Student: The target is the flagellar protein FliL from Aliidiomarina: MRKYVKGALITVMLWILTASVHAQSEQRQVYFAFEPDITTNFVKLDDTRHLGYVRISVQAVVGSVNDLQLLEHHAPLLRDAFIEIFGEAQEGKVRSLTGRDEIRRDCLSRAQELMEQETGREVIENLIFTNYLYQ

The starting design is a 69-residue minibinder: LYEFLKEALEEQKEEEILTKGLIEMLERMRAGDVDDKEFVEKSIERHKANLAITKFNIALIEMMLEILA

This is the structural model for those sequences.
Amino acid sequence: MRKYVKGALITVMLWILTASVHAQSEQRQVYFAFEPDITTNFVKLDDTRHLGYVRISVQAVVGSVNDLQLLEHHAPLLRDAFIEIFGEAQEGKVRSLTGRDEIRRDCLSRAQELMEQETGREVIENLIFTNYLYQ
Amino acid sequence: LYEFLKEALEEQKEEEILTKGLIEMLERMRAGDVDDKEFVEKSIERHKANLAITKFNIALIEMMLEILA
Repeated sequence: MRKYVKGALITVMLWILTASVHAQSEQRQVYFAFEPDITTNFVKLDDTRHLGYVRISVQAVVGSVNDLQLLEHHAPLLRDAFIEIFGEAQEGKVRSLTGRDEIRRDCLSRAQELMEQETGREVIENLIFTNYLYQ
Repeated sequence: LYEFLKEALEEQKEEEILTKGLIEMLERMRAGDVDDKEFVEKSIERHKANLAITKFNIALIEMMLEILA
């Protein structure tokens, strides 16, 4: 008698655990750091003989470890695109909070476009800029 | 079954450690210079929800191991 009650209880708990683990997997985010930091030069507005310098840490957010591998494989392509976007930006855009957000969105859009072209999916959910330094 | 549950418990404990680390990382980003604070806030909430699920799984597995012992 008691064996059947224990067996039924364990079976229900395993069913609950299985459902819980599936829900757990839906919450995952995986982060990829582009190394080394993105660096580029810009022409200063008040002294065209000297180049300004910007350095930024970029992290990509993806939904799975499998997507991380796809991203890692294509990282040099994406990195070149980010450098191009920063290189086309004017100093005023690079130095302003609004301009930084525009650059981030442009980088995200371009990265998603390139990943779609290369893999058939956008892959990247977001980009995060940190450690933004200029001089 | 018992051995399976012991392995599952270890996996959930590792997940707990990883999720706590991610939350700490994101909280440092939120306090610092980050361009998309709303996304970071939503990500923190998402990982806190995952942490709650992970803690529930650990408690559930520990109860099952007690029943089988």

Where do they meet?

Tutor: The binder's second helix follows a target helix from Lys6 to Gln27, then reaches strand residues including Val61 and Ile128. Its first helix covers target Tyr31, and its connecting loop lies near target Arg100. All structures and outcomes here are computed, not measured.

Student: What do the binder edits E15Y, D33E and N50F do?

Tutor: The candidate ranks level with the start, which remains the incumbent, the best design so far. Binder Tyr15 trades a salt bridge to target Arg28 for packing, Glu33 preserves the bridge to target Arg100, and Phe50 spreads over target Gln24, Gln27 and Arg28. Gains and losses may cancel.

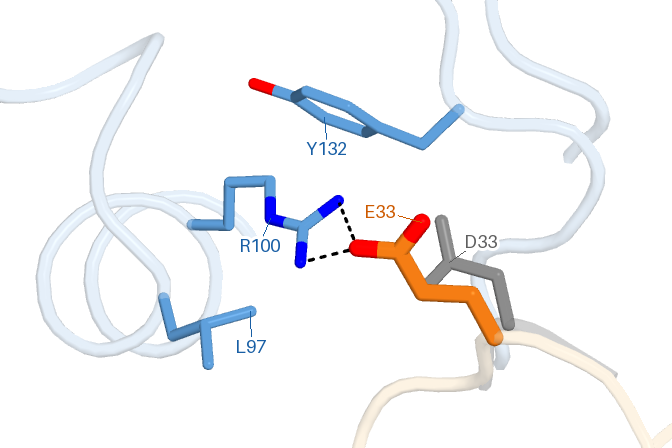
D33E near target Leu97, Arg100 and Tyr132, with the old side chain gray, the new orange and target residues blue. In every panel, a dashed line is a polar contact in that particular model; a bond that most other predictions lack is treated as absent in the text.

Student: And L5V, Q12L and L26E, in the first helix?

Tutor: They rank far worse, with no reliable bound arrangement. Leucine cannot reproduce binder Gln12's hydrogen bond to target Gln24, and glutamate puts charge where Leu26 rests against target Tyr31. Either could contribute.

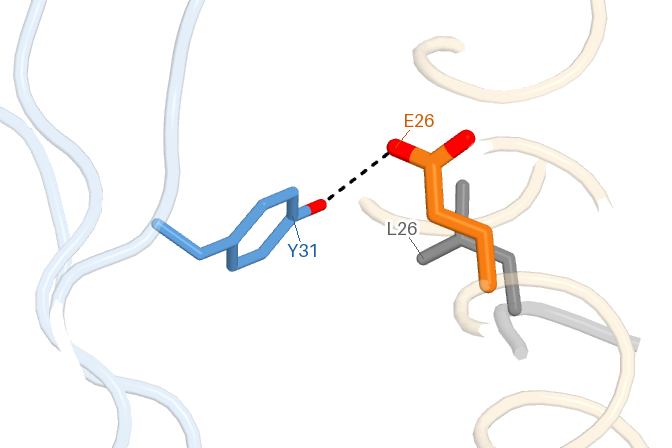
L26E beside target Tyr31.

Student: What about L60A alone?

Tutor: It is predicted to diminish binding. Binder Leu60, in the second helix, nestles among target Met13, Ile16 and Leu17, whereas alanine only grazes Met13. This hydrophobic patch apparently needs a larger side chain to cover it.

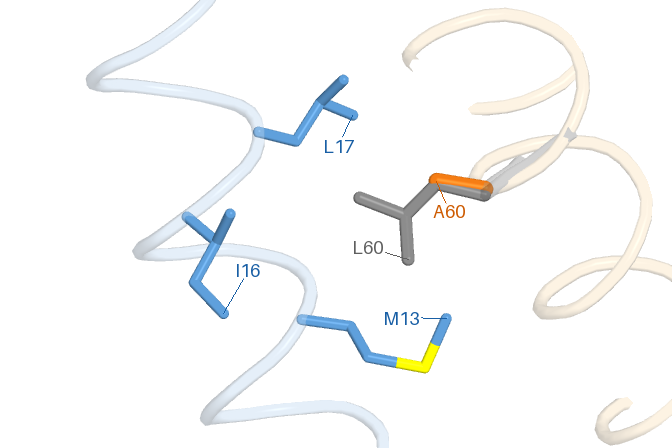
L60A with target Met13, Ile16 and Leu17.

Student: And I67M, near that helix's end?

Tutor: It is predicted to be neutral and is not kept. Methionine retains the backbone hydrogen bond to target Lys6 and the packing against Lys6, Leu9, Ile10 and Met13, so either nonpolar side chain seems adequate.

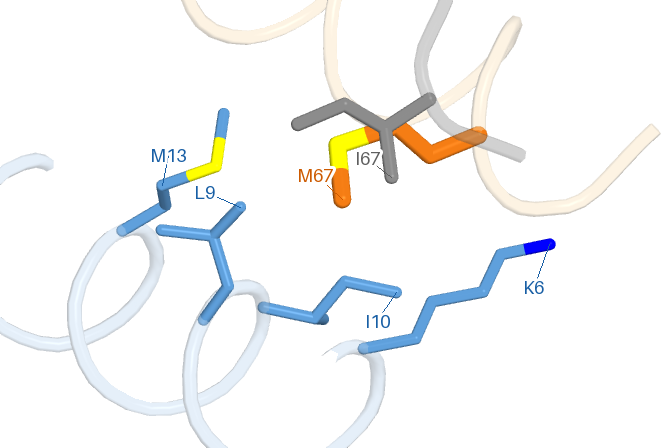
I67M with target Lys6, Leu9, Ile10 and Met13.

Student: How do R46K, N57F and L60R fare?

Tutor: The calculation strongly disfavors them and cannot place the binder confidently. In the incumbent, Arg46 hydrogen-bonds to the target backbone at Gln27 and Arg28, and Asn57 to target Ser20. Lysine offers fewer donor groups and phenylalanine none, while Arg60 would bring charge to the hydrophobic patch.

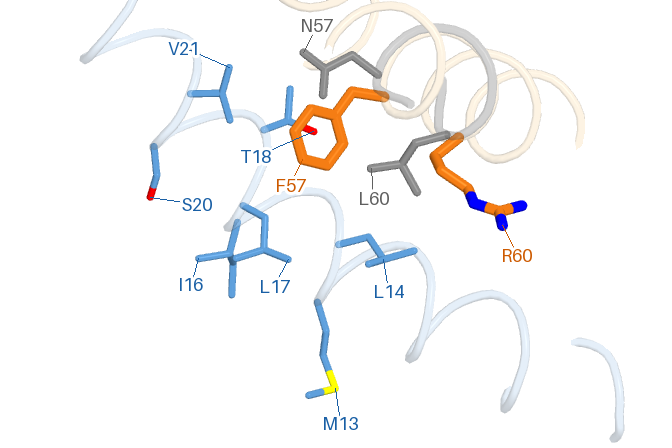
N57F and L60R near target Met13, Leu17 and Ser20.

Student: What of F39S, R46N and I53E?

Tutor: This candidate ranks far worse, and its docking is uncertain. Binder Phe39 normally covers target Val61, Asn126 and Ile128, and Ile53 meets target Ala23 and Gln24. Polar replacements plausibly sacrifice that packing, and asparagine lacks Arg46's reach.

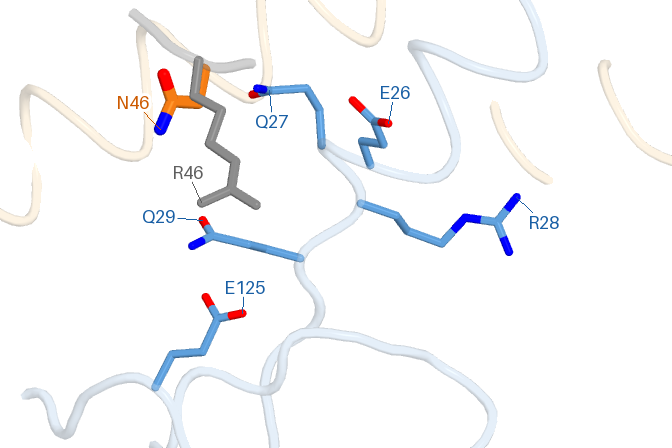
R46N near target Gln27, Arg28, Gln29 and Glu125.

Student: And D35R, N50T and N57H?

Tutor: They are predicted to be highly deleterious, leaving no dependable pose. Arginine reverses the charge of binder Asp35, which pairs with target Arg100. Threonine alters the contact with target Gln27, and histidine may fit poorly beside target Ser20. Their effects cannot be separated.

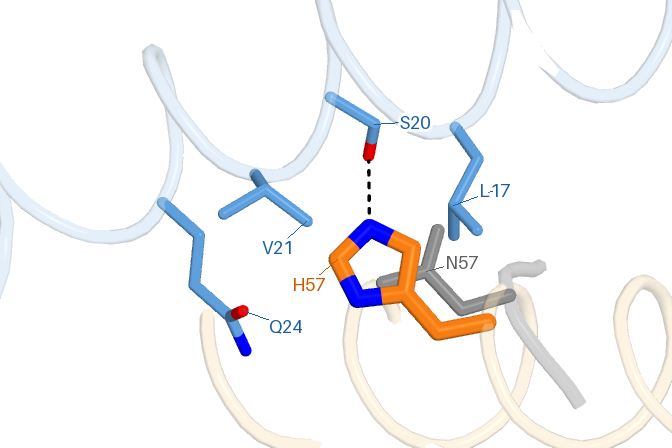
N57H with target Leu17, Ser20, Val21 and Gln24.

Student: What about L22A, D35S and A49T?

Tutor: This candidate ranks better and becomes the incumbent. In the binder's loop, Ser35 gives up the salt bridge and meets target Phe129 through packing and hydrogen bonds, including one between backbones. Binder Thr49 gains contact with target Gln27, while Ala22 nearly loses target Tyr31. Pairing with the target strand may help, but no edit is isolated.

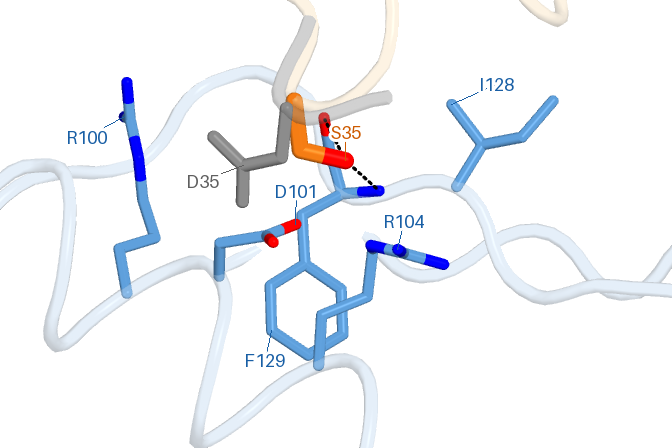
D35S near target Arg100, Arg104 and Phe129.

Student: From there, what do L5M, V40T and N57E do?

Tutor: They are strongly disfavored, and no trustworthy complex emerges. Binder Leu5 and Val40 only brush the target, whereas Asn57 engages target Leu17 and Ser20. Every Asn57 replacement accompanies an uncertain pose, suggesting that its small neutral amide matters, though other edits always come along.

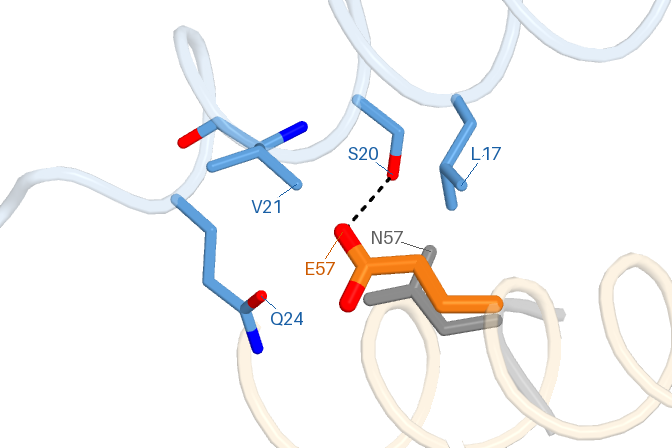
N57E with target Leu17, Ser20, Val21 and Gln24.

Student: And H47T, in the second helix?

Tutor: The ranking is essentially unchanged, so the incumbent stays. Binder His47 lies against target Gln29 and hydrogen-bonds to Tyr31, while threonine scarcely reaches Gln29. Those contacts appear dispensable here.

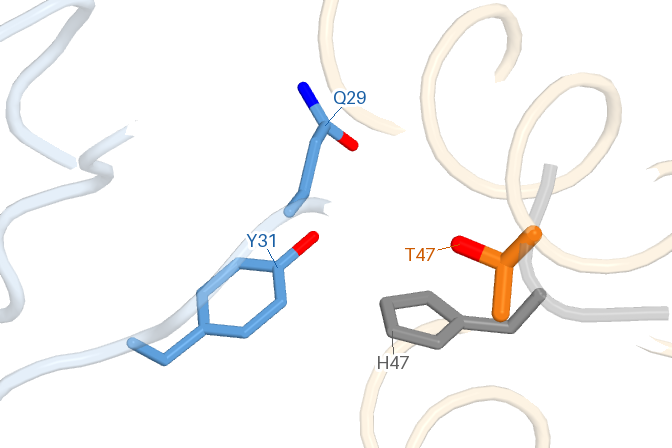
H47T beside target Gln29 and Tyr31.

Student: What about V34A, in the loop?

Tutor: It ranks worse. Binder Val34 rests on target Thr130, but alanine makes no lasting contact. Valine's branched side chain probably helps seat the loop against the strand.

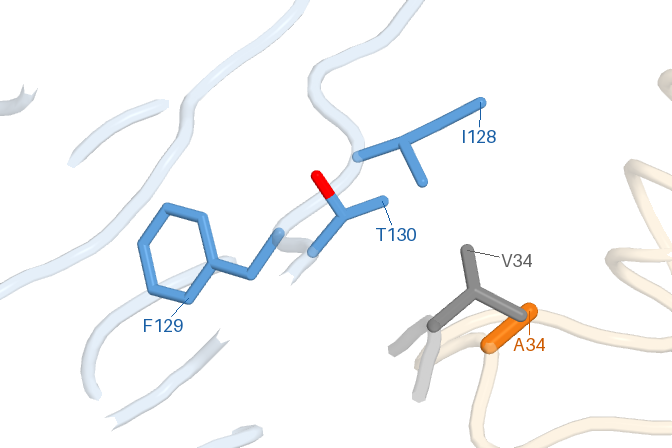
V34A with target Ile128, Phe129 and Thr130.

Student: How do L1M, Q12F and T54D fare?

Tutor: They are predicted to diminish binding greatly. Binder Met1 still touches target Leu14, and Asp54 still hydrogen-bonds to target Gln24, but Phe12 exchanges its Gln24 bond for packing on target Leu17 and Val21. Removing one polar partner from Gln24 while charging another may be costly.

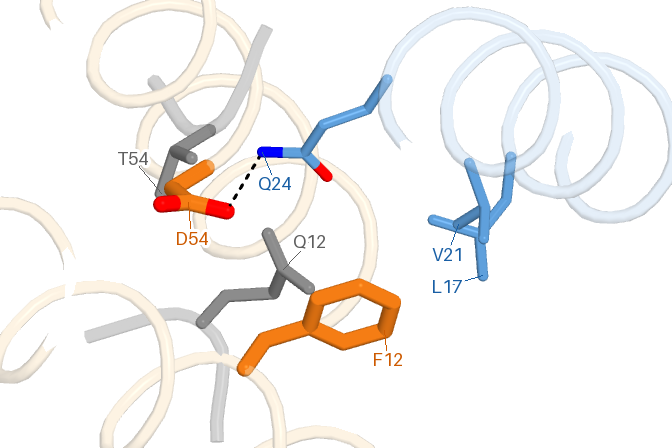
Q12F and T54D with target Leu17, Val21 and Gln24.

Student: And I53E by itself?

Tutor: The calculation disfavors it. Binder Ile53's packing against target Ala23 and Gln24 gives way to glancing contacts, and Asn50 loses target Gln27. A carboxylate probably prefers water to this helix surface.

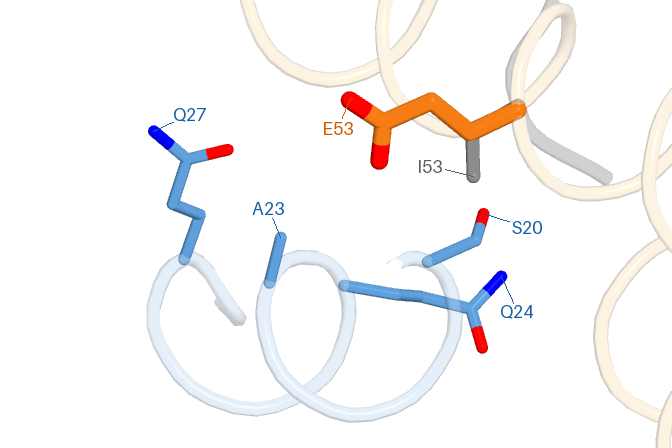
I53E with target Ser20, Ala23, Gln24 and Gln27.

Student: What of Q12L, I61M and M64V?

Tutor: They rank far worse, without a credible placement. In the incumbent, Met64 spans target Ile10, Met13, Leu14 and Leu17, and Ile61 also meets Leu17. Valine is shorter and less suited to helices, but Gln12's amide disappears too, so the cause is unresolved.

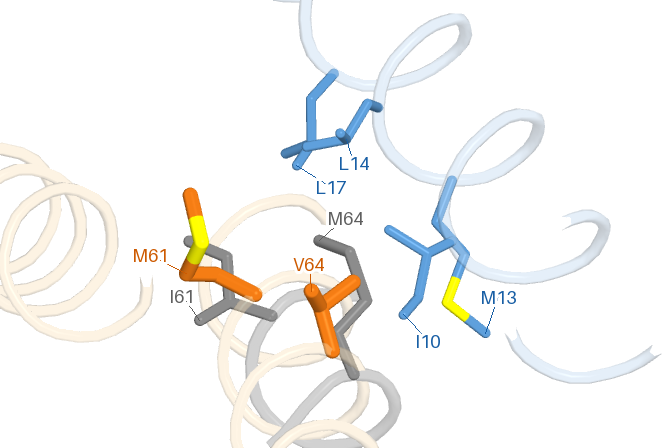
M64V and I61M with target Ile10, Met13, Leu14 and Leu17.

Student: What about N50V?

Tutor: It is predicted to boost binding and joins the incumbent. Binder Val50, in the second helix, touches target Gln27 just as asparagine does. Elsewhere, binder Met29 and Ser43 gain contacts with target Tyr31, while Arg46 loses a bond to target Glu26's backbone. Subtle reseating may be responsible, since the local contact explains little. Phenylalanine and threonine appear here only alongside other edits, so no general rule follows.

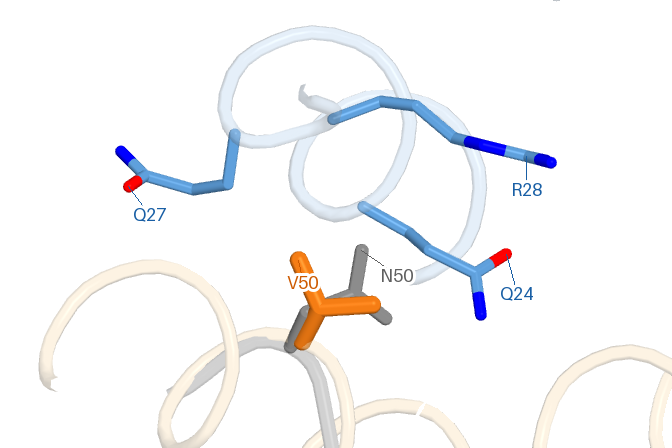
N50V with target Gln24, Gln27 and Arg28.

Student: And E15N, M29I and H47V?

Tutor: The calculation strongly disfavors them. Binder Asn15 reduces the salt bridge with target Arg28 to a hydrogen bond. Binder Ile29 keeps target Thr130 but loses Tyr31 and Gln59, and Val47 shifts from target Gln29 to Tyr31. Lost charge pairing and shorter reach may both matter.

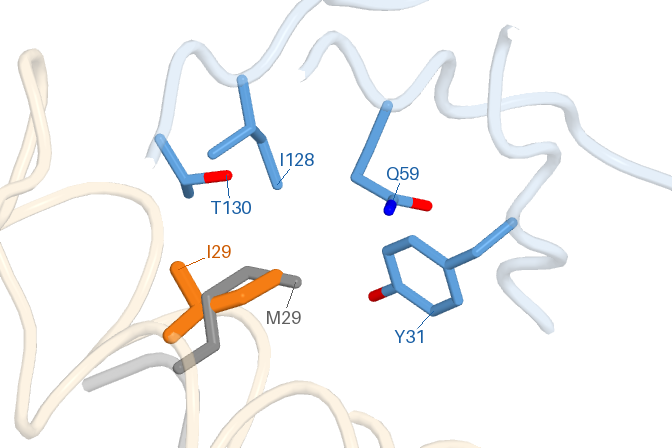
M29I with target Tyr31, Gln59, Ile128 and Thr130.

Student: How about L26Q, V40I and L68Y?

Tutor: Together they are predicted to be very deleterious. Binder Gln26 still meets target Tyr31, though with a polar side chain. Binder Ile40 moves from target Ile128 to Tyr31, and Tyr68 loses leucine's contact with target Ile10. Hydrophobic fit seems to suffer in several places.

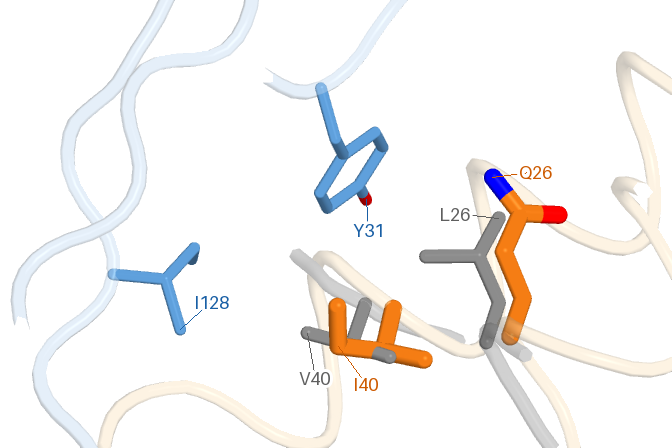
V40I and L26Q with target Tyr31 and Ile128.

Student: Which design is best overall?

Tutor: The incumbent carrying L22A, D35S, A49T and N50V ranks far better than the start and has a confidently predicted interface: LYEFLKEALEEQKEEEILTKGAIEMLERMRAGDVSDKEFVEKSIERHKTVLAITKFNIALIEMMLEILA

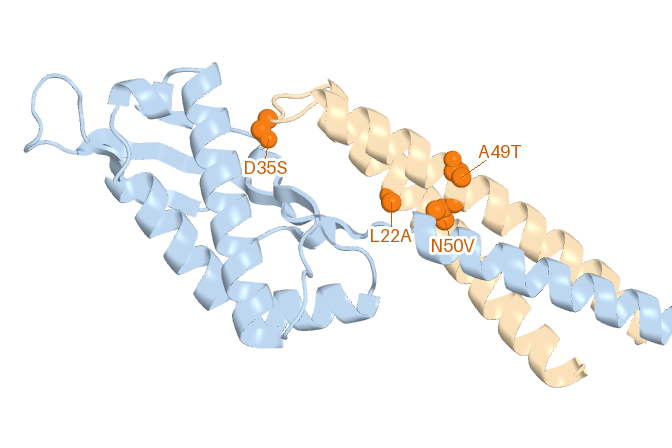
The final complex, with the target pale blue, the binder pale orange and side chains changed from the start as orange spheres.

Student: So what does this target want from a binder?

Tutor: The predictions favor substantial nonpolar side chains along the target helix: binder Ile53 and Leu60, each supported by a single edit, probably Met64, and isoleucine or methionine at 67. They prefer valine to asparagine at binder position 50. At the target strands, they favor binder Val34 against Thr130 and, on evidence from grouped edits, Ser35 beside Phe129, aromatic Phe39 and long, flexible Met29.

Grouped edits also suggest keeping the polar pairs: binder Gln12 with target Gln24, Glu15 with target Arg28, Arg46 with the target backbone, and Asn57 with target Ser20. The calculation argues against trimming binder positions 34 and 60 to alanine, placing negative charge at 53 and, less certainly, putting charge against the target's hydrophobic patches.